User: What surface does this nanobody cover on its target, a zinc finger DksA/TraR C4-type domain-containing protein?

Target: MATKTSSAKEKALPVLPGEDPWTEEEIAEVRSELEADRAKLEASLAESEKDLDELLREGSGGAGRDPVDVGSSNFERDQELSLHANSRDMLEQTIIALRALEDGTYGRCELCGEPIGKLRLSVFPRATTCVNCKKRLARH

Starting nanobody: QVQLQESGGGLVQAGGSLRLSCAASGSIPSKYLLTWYRQAPGKQREWVATMISNGSTYYASSVEGRFTLSRDNAKNTVYLQMNSLKPEDTAVYYCNLETIDNEYWGQGTQVTVSS

Expert: It covers a mostly helical patch, where the target's hydrophobic Leu119, Val123, Phe124 and Val131 lie near its positively charged Arg120, Lys134 and Lys135. All structures and binding effects here are computed predictions, not laboratory measurements. Numbering is sequential along each chain, rather than by an antibody scheme. Each variant is compared with the baseline, the best design so far.

User: What does Ser53→Ala do in the binder's CDR2?

Expert: Predicted binding is weaker. Ser53 only grazes the target's Val123, and the alanine variant cannot be placed reliably, so the contacts leave the loss unexplained.

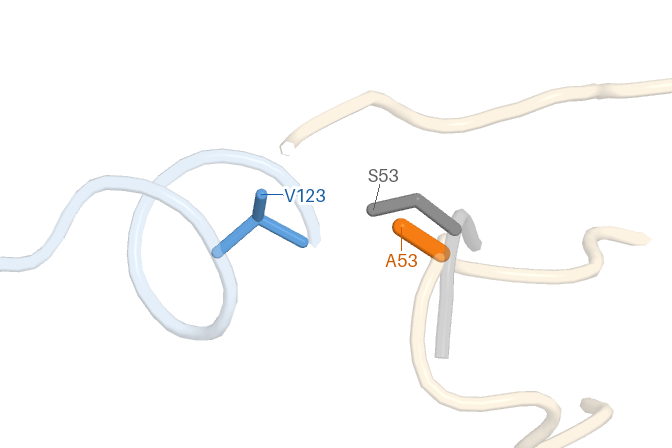
Ser53→Ala near target Val123, with the old side chain gray, the new one orange and target residues blue. Each close-up shows one of several predicted models, with close polar atoms joined by dashes; some don't hold up in repeat predictions, and the text doesn't count them.

User: And Thr50→Pro/Ile52→Met, in the same loop?

Expert: The predicted effect is strongly negative. Thr50 rests against target Leu119 and Ile52 against Val123, whereas the variant has no dependable placement. Proline may distort the backbone, but either change could be responsible.

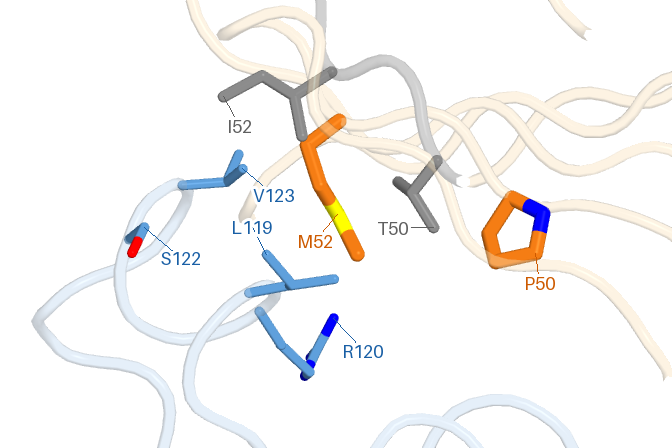
Thr50→Pro/Ile52→Met beside target Leu119, Arg120, Ser122 and Val123.

User: What about Ile100→Pro in CDR3?

Expert: It is expected to reduce affinity. Proline still meets target Phe124, but the backbone hydrogen bond moves from target Arg120 to Lys134. The binder's Thr99 also loses its bond to Arg120, and Lys31 and Glu103 lose packing contacts. Binder Glu98 gains contact with Phe124, apparently too little to compensate.

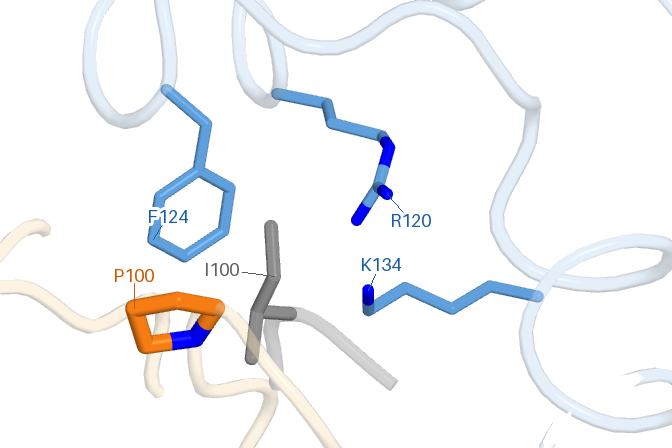
Ile100→Pro with target Arg120, Phe124 and Lys134.

User: How does Leu33→Ser/Glu103→Ile fare?

Expert: It is far less likely to bind, by the model. Leu33 in CDR1 nestles among target Leu119, Arg120, Val123 and Phe124, while Glu103 in CDR3 touches Val131. No convincing complex emerges. Small, polar serine probably leaves that patch poorly covered, though its effect is not isolated.

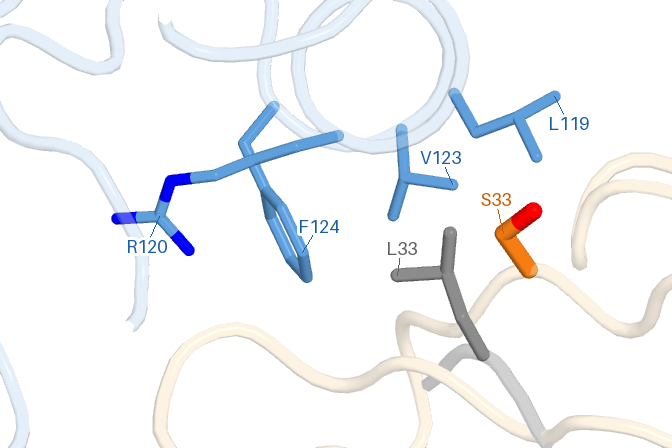
Leu33→Ser facing target Leu119, Arg120, Val123 and Phe124.

User: What happens with Thr99→Ile/Asp101→Leu in CDR3?

Expert: Predicted binding is much weaker. Thr99 makes a backbone hydrogen bond to target Arg120, and Asp101 skims Lys134, Lys135 and Ala138. With both hydrophobic, the binder's position becomes uncertain. Removing a negative charge near the lysines may contribute.

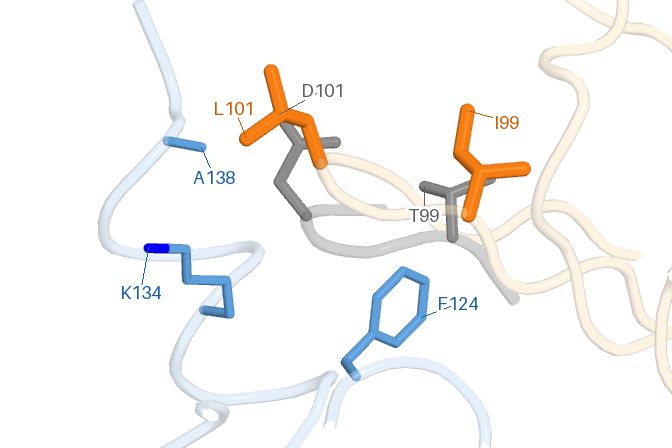
Thr99→Ile/Asp101→Leu overlaid on the baseline pose, with target Phe124, Lys134 and Ala138.

User: And Lys31→Ser/Leu33→Lys in CDR1?

Expert: This is expected to reduce affinity sharply. Both original residues lie against target Val123 and Phe124, and the variant finds no clear fit. Plausibly, serine lacks reach and the new lysine puts charge into a hydrophobic site beside target Arg120.

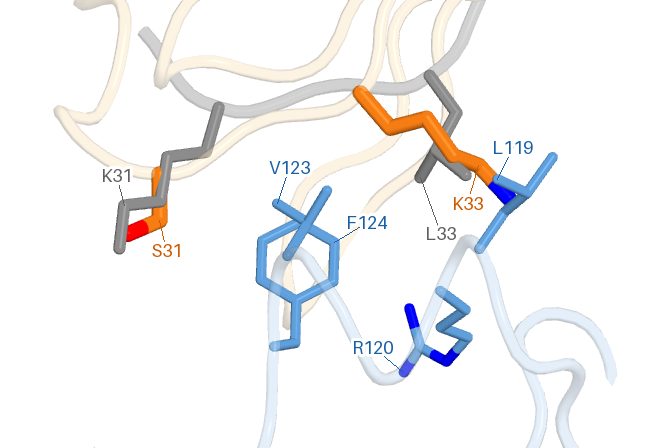
Lys31→Ser/Leu33→Lys with target Leu119, Arg120, Val123 and Phe124.

User: What does Lys31→Met/Thr99→Trp do?

Expert: The predicted effect is negative. Methionine could in principle mimic Lys31's packing against target Val123 and Phe124, while tryptophan adds bulk where Thr99 bonds to Arg120. The modelled complex is too uncertain to show which matters.

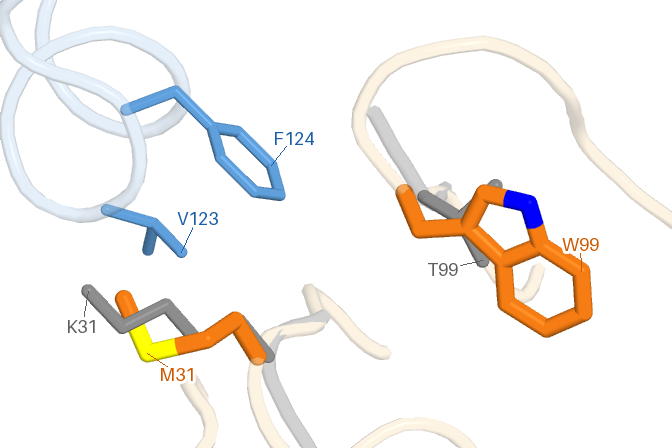
Lys31→Met/Thr99→Trp near target Val123 and Phe124.

User: How about Ile52→Ala?

Expert: Predicted binding is much weaker. Ile52 contacts target Val123, and trimming it leaves no reliable docking. This single change suggests that the site needs a substantial hydrophobic side chain.

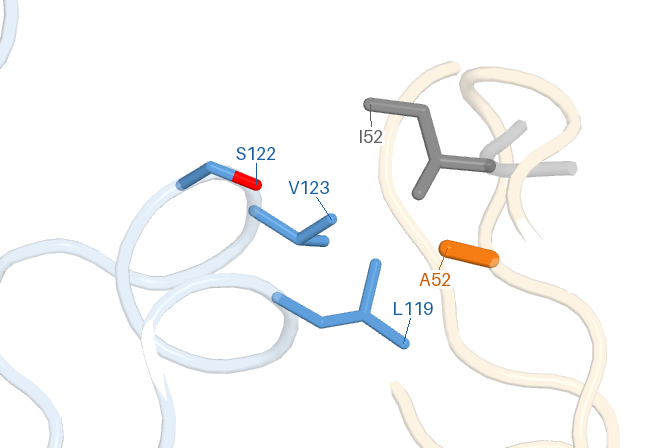
Ile52→Ala beside target Leu119, Ser122 and Val123.

User: And Tyr32→Phe/Asp101→Thr?

Expert: By the model, it is much less likely to bind. Tyr32 in CDR1 merely brushes target Val123, as Asp101 does the target's lysines. The variant loses a ring hydroxyl and a charge and has no settled placement, which such light contacts hardly explain.

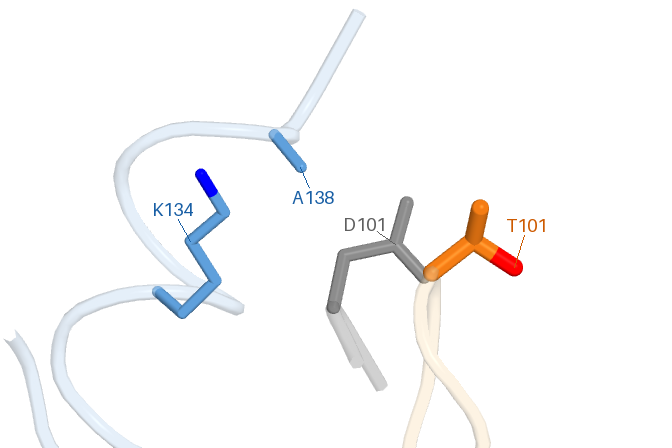
Asp101→Thr superimposed on the baseline pose, near target Lys134 and Ala138.

User: What does Thr99→Tyr do alone?

Expert: It is expected to reduce affinity. Thr99's bond to target Arg120 is a backbone one, and the variant's contacts are uncertain. The side chain may matter indirectly, by shaping CDR3.

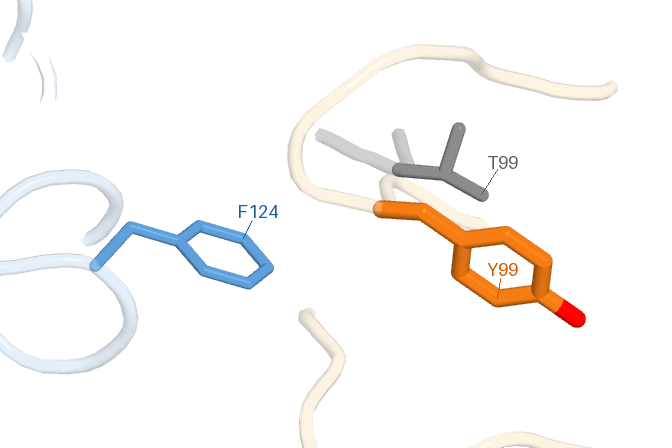
Thr99→Tyr near target Phe124.

User: What about Asn102→Asp/Glu103→Arg in CDR3?

Expert: Predicted binding is stronger. Asn102 only skirts target Val131 and Lys135, whereas Asp102 lies against Lys135 and forms a salt bridge with it. Arg103 keeps the Val131 contact despite the reversed charge. The bridge is a plausible cause, though the changes come together. Both enter the baseline.

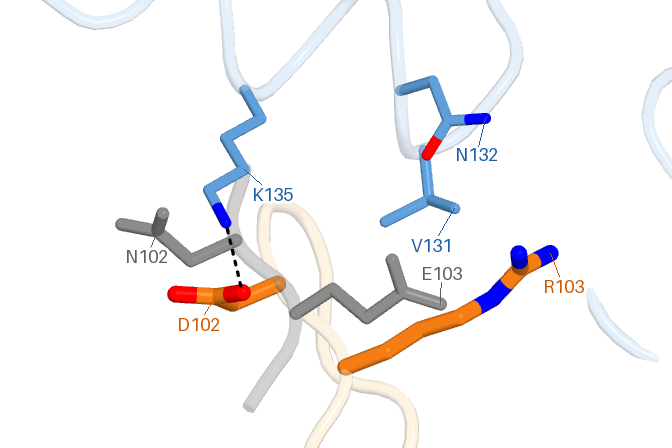
Asn102→Asp/Glu103→Arg with target Val131, Asn132 and Lys135.

User: How does Ile100→Pro/Asp102→Asn compare with that baseline?

Expert: The predicted effect is strongly negative. Ile100 here bonds to target Arg120 and touches Phe124 and Lys134, while Asp102 pairs with Lys135. The variant cannot be positioned with confidence. Losing the charge pair may compound the harm proline does alone.

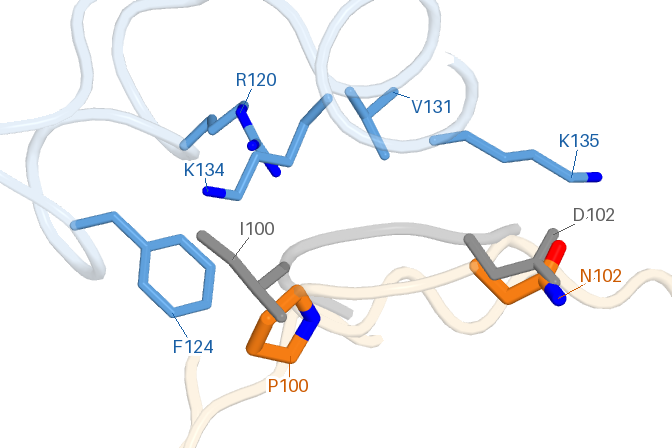
Ile100→Pro/Asp102→Asn overlaid on the baseline pose, with target Arg120, Phe124, Lys134 and Lys135.

User: And Thr99→Val/Asp101→Glu?

Expert: The model makes binding far less likely. In the baseline, Thr99 bonds to target Arg120 and Asp101 leans on Lys134. Valine preserves shape and glutamate charge, yet no credible complex results, so threonine's hydroxyl or aspartate's shorter length may matter.

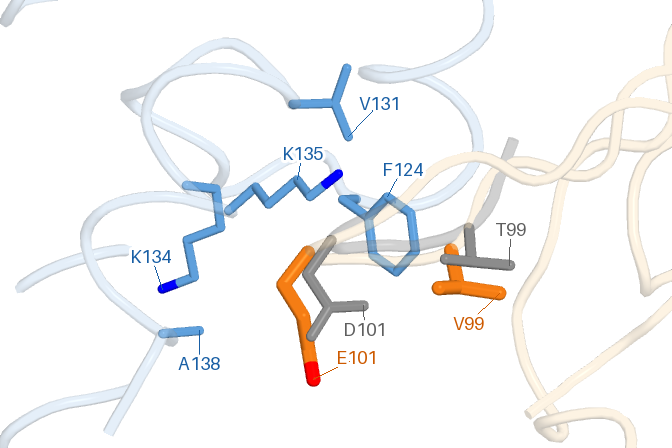
Thr99→Val/Asp101→Glu among target Phe124, Val131, Lys134 and Lys135.

User: What about Asp101→Leu by itself?

Expert: A large reduction in affinity is expected. Asp101 sits against target Lys134, and with leucine the binding arrangement is unresolved. A short, acidic side chain seems to suit this positive surface, even without a modelled salt bridge.

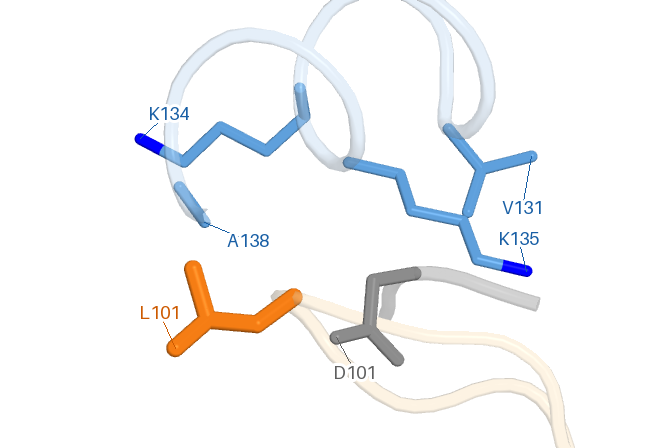
Asp101→Leu near target Val131, Lys134, Lys135 and Ala138.

User: What does Ile100→Leu/Arg103→Phe do?

Expert: Predicted binding is weaker. The binder shifts, with Leu100 keeping target Phe124 but bonding to Lys134 instead of Arg120. Phe103 spreads from target Val131 onto Lys134 and Lys135, and binder Lys31 exchanges Phe124 for a salt bridge with target Glu33. Thr99 loses its Arg120 bond, as with Ile100→Pro, suggesting that the new contacts cannot replace that anchorage.

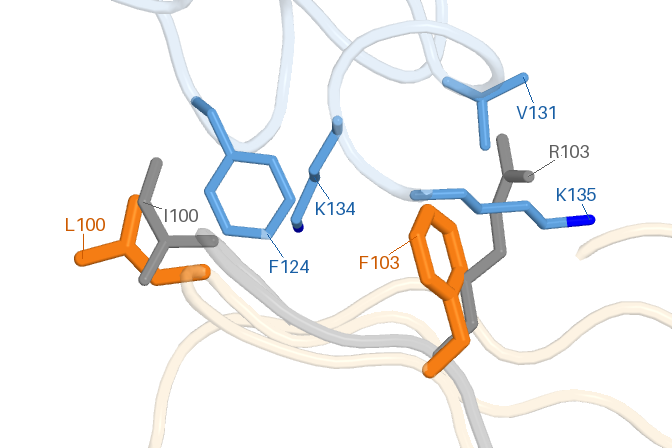
Ile100→Leu/Arg103→Phe with the old binder overlaid on the new pose, beside target Phe124, Val131, Lys134 and Lys135.

User: And Tyr58→Phe/Asp101→Pro?

Expert: The predicted effect is large and negative. Tyr58 in CDR2 meets target Leu119 and Asp101 meets Lys134, but the variant's contacts cannot be trusted. Proline removes the charge and constrains CDR3, making it a suspect, although the lost tyrosine hydroxyl could also count.

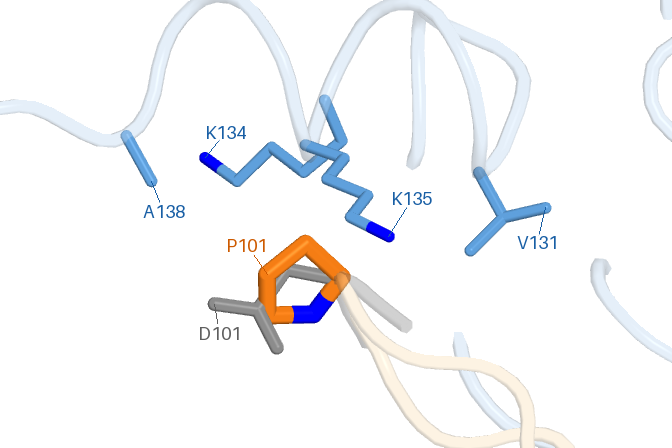
Asp101→Pro superimposed on the baseline pose, with target Val131, Lys134, Lys135 and Ala138.

User: How does Ser56→Arg in CDR2 fare?

Expert: It is expected to enhance affinity. Ser56 makes no lasting contact, whereas the long, positive arginine reaches target Glu29 and forms a salt bridge, which likely explains the gain. Arg56 joins the baseline.

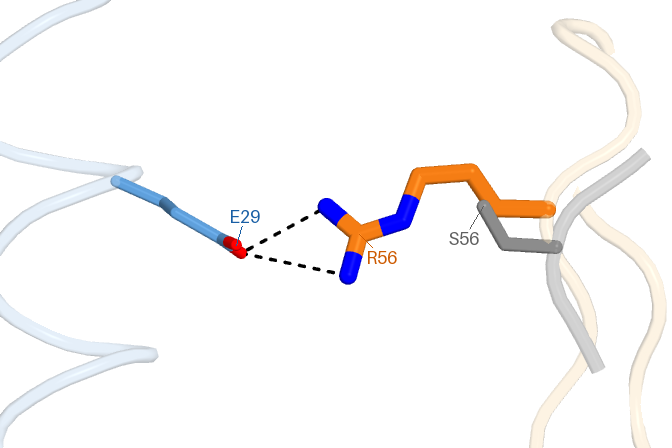
Ser56→Arg with target Glu29.

User: What about Ile52→Leu/Ile100→Phe?

Expert: This variant is more likely to bind, by the model. Leu52 preserves the contact with target Val123. Phe100 retains isoleucine's backbone bond to target Arg120 and its packing against Phe124, while adding Ala127 and Lys134. The broader ring may fill the site better, though neither change is isolated. Both are kept.

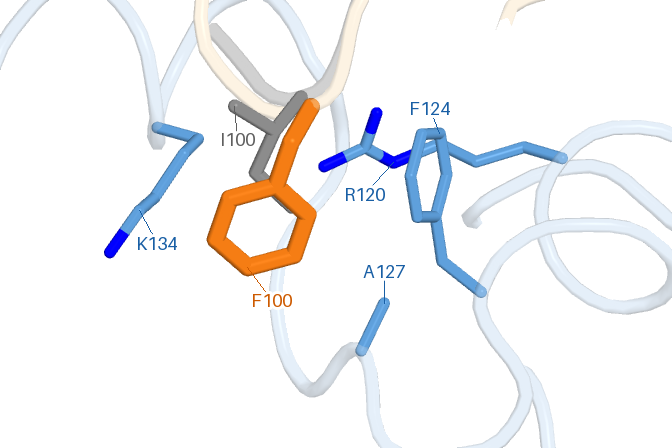
Ile100→Phe among target Arg120, Phe124, Ala127 and Lys134.

User: Which design is best overall?

Expert: The one carrying Ile52→Leu/Ser56→Arg/Ile100→Phe/Asn102→Asp/Glu103→Arg. Its predicted binding is much stronger than the starting nanobody's, with moderate confidence in the modelled interface.

Final sequence: QVQLQESGGGLVQAGGSLRLSCAASGSIPSKYLLTWYRQAPGKQREWVATMLSNGRTYYASSVEGRFTLSRDNAKNTVYLQMNSLKPEDTAVYYCNLETFDDRYWGQGTQVTVSS

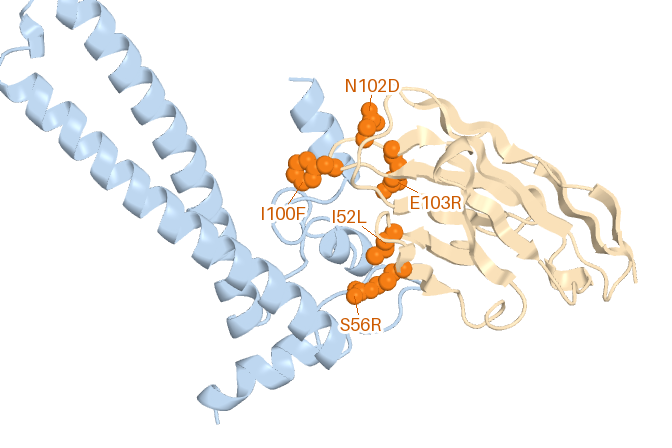
The whole final complex, with the target pale blue, the binder pale orange and the changed side chains as orange spheres.

User: What does this target want from a binder?

Expert: The predictions favor hydrophobic cover over target Leu119, Val123 and Phe124, supplied by the binder's Leu33, a leucine or isoleucine at 52 and Phe100, with Lys31, Thr50 and Tyr58 alongside. They favor holding target Arg120 through a salt bridge from binder Glu98 and backbone bonds at 99 and 100. Around this core they favor complementary charges: binder Arg56 at target Glu29, Asp101 beside target Lys134 and Asp102 at target Lys135.

They disfavor alanine at binder positions 52 or 53, tyrosine at 99, proline at 100 and leucine at 101. Polar replacements for Leu33 and other substitutes for Thr99 or Asp101 also look risky, though that evidence comes from combined changes. Extra contacts appear to help predicted binding only when the hold on target Arg120 survives.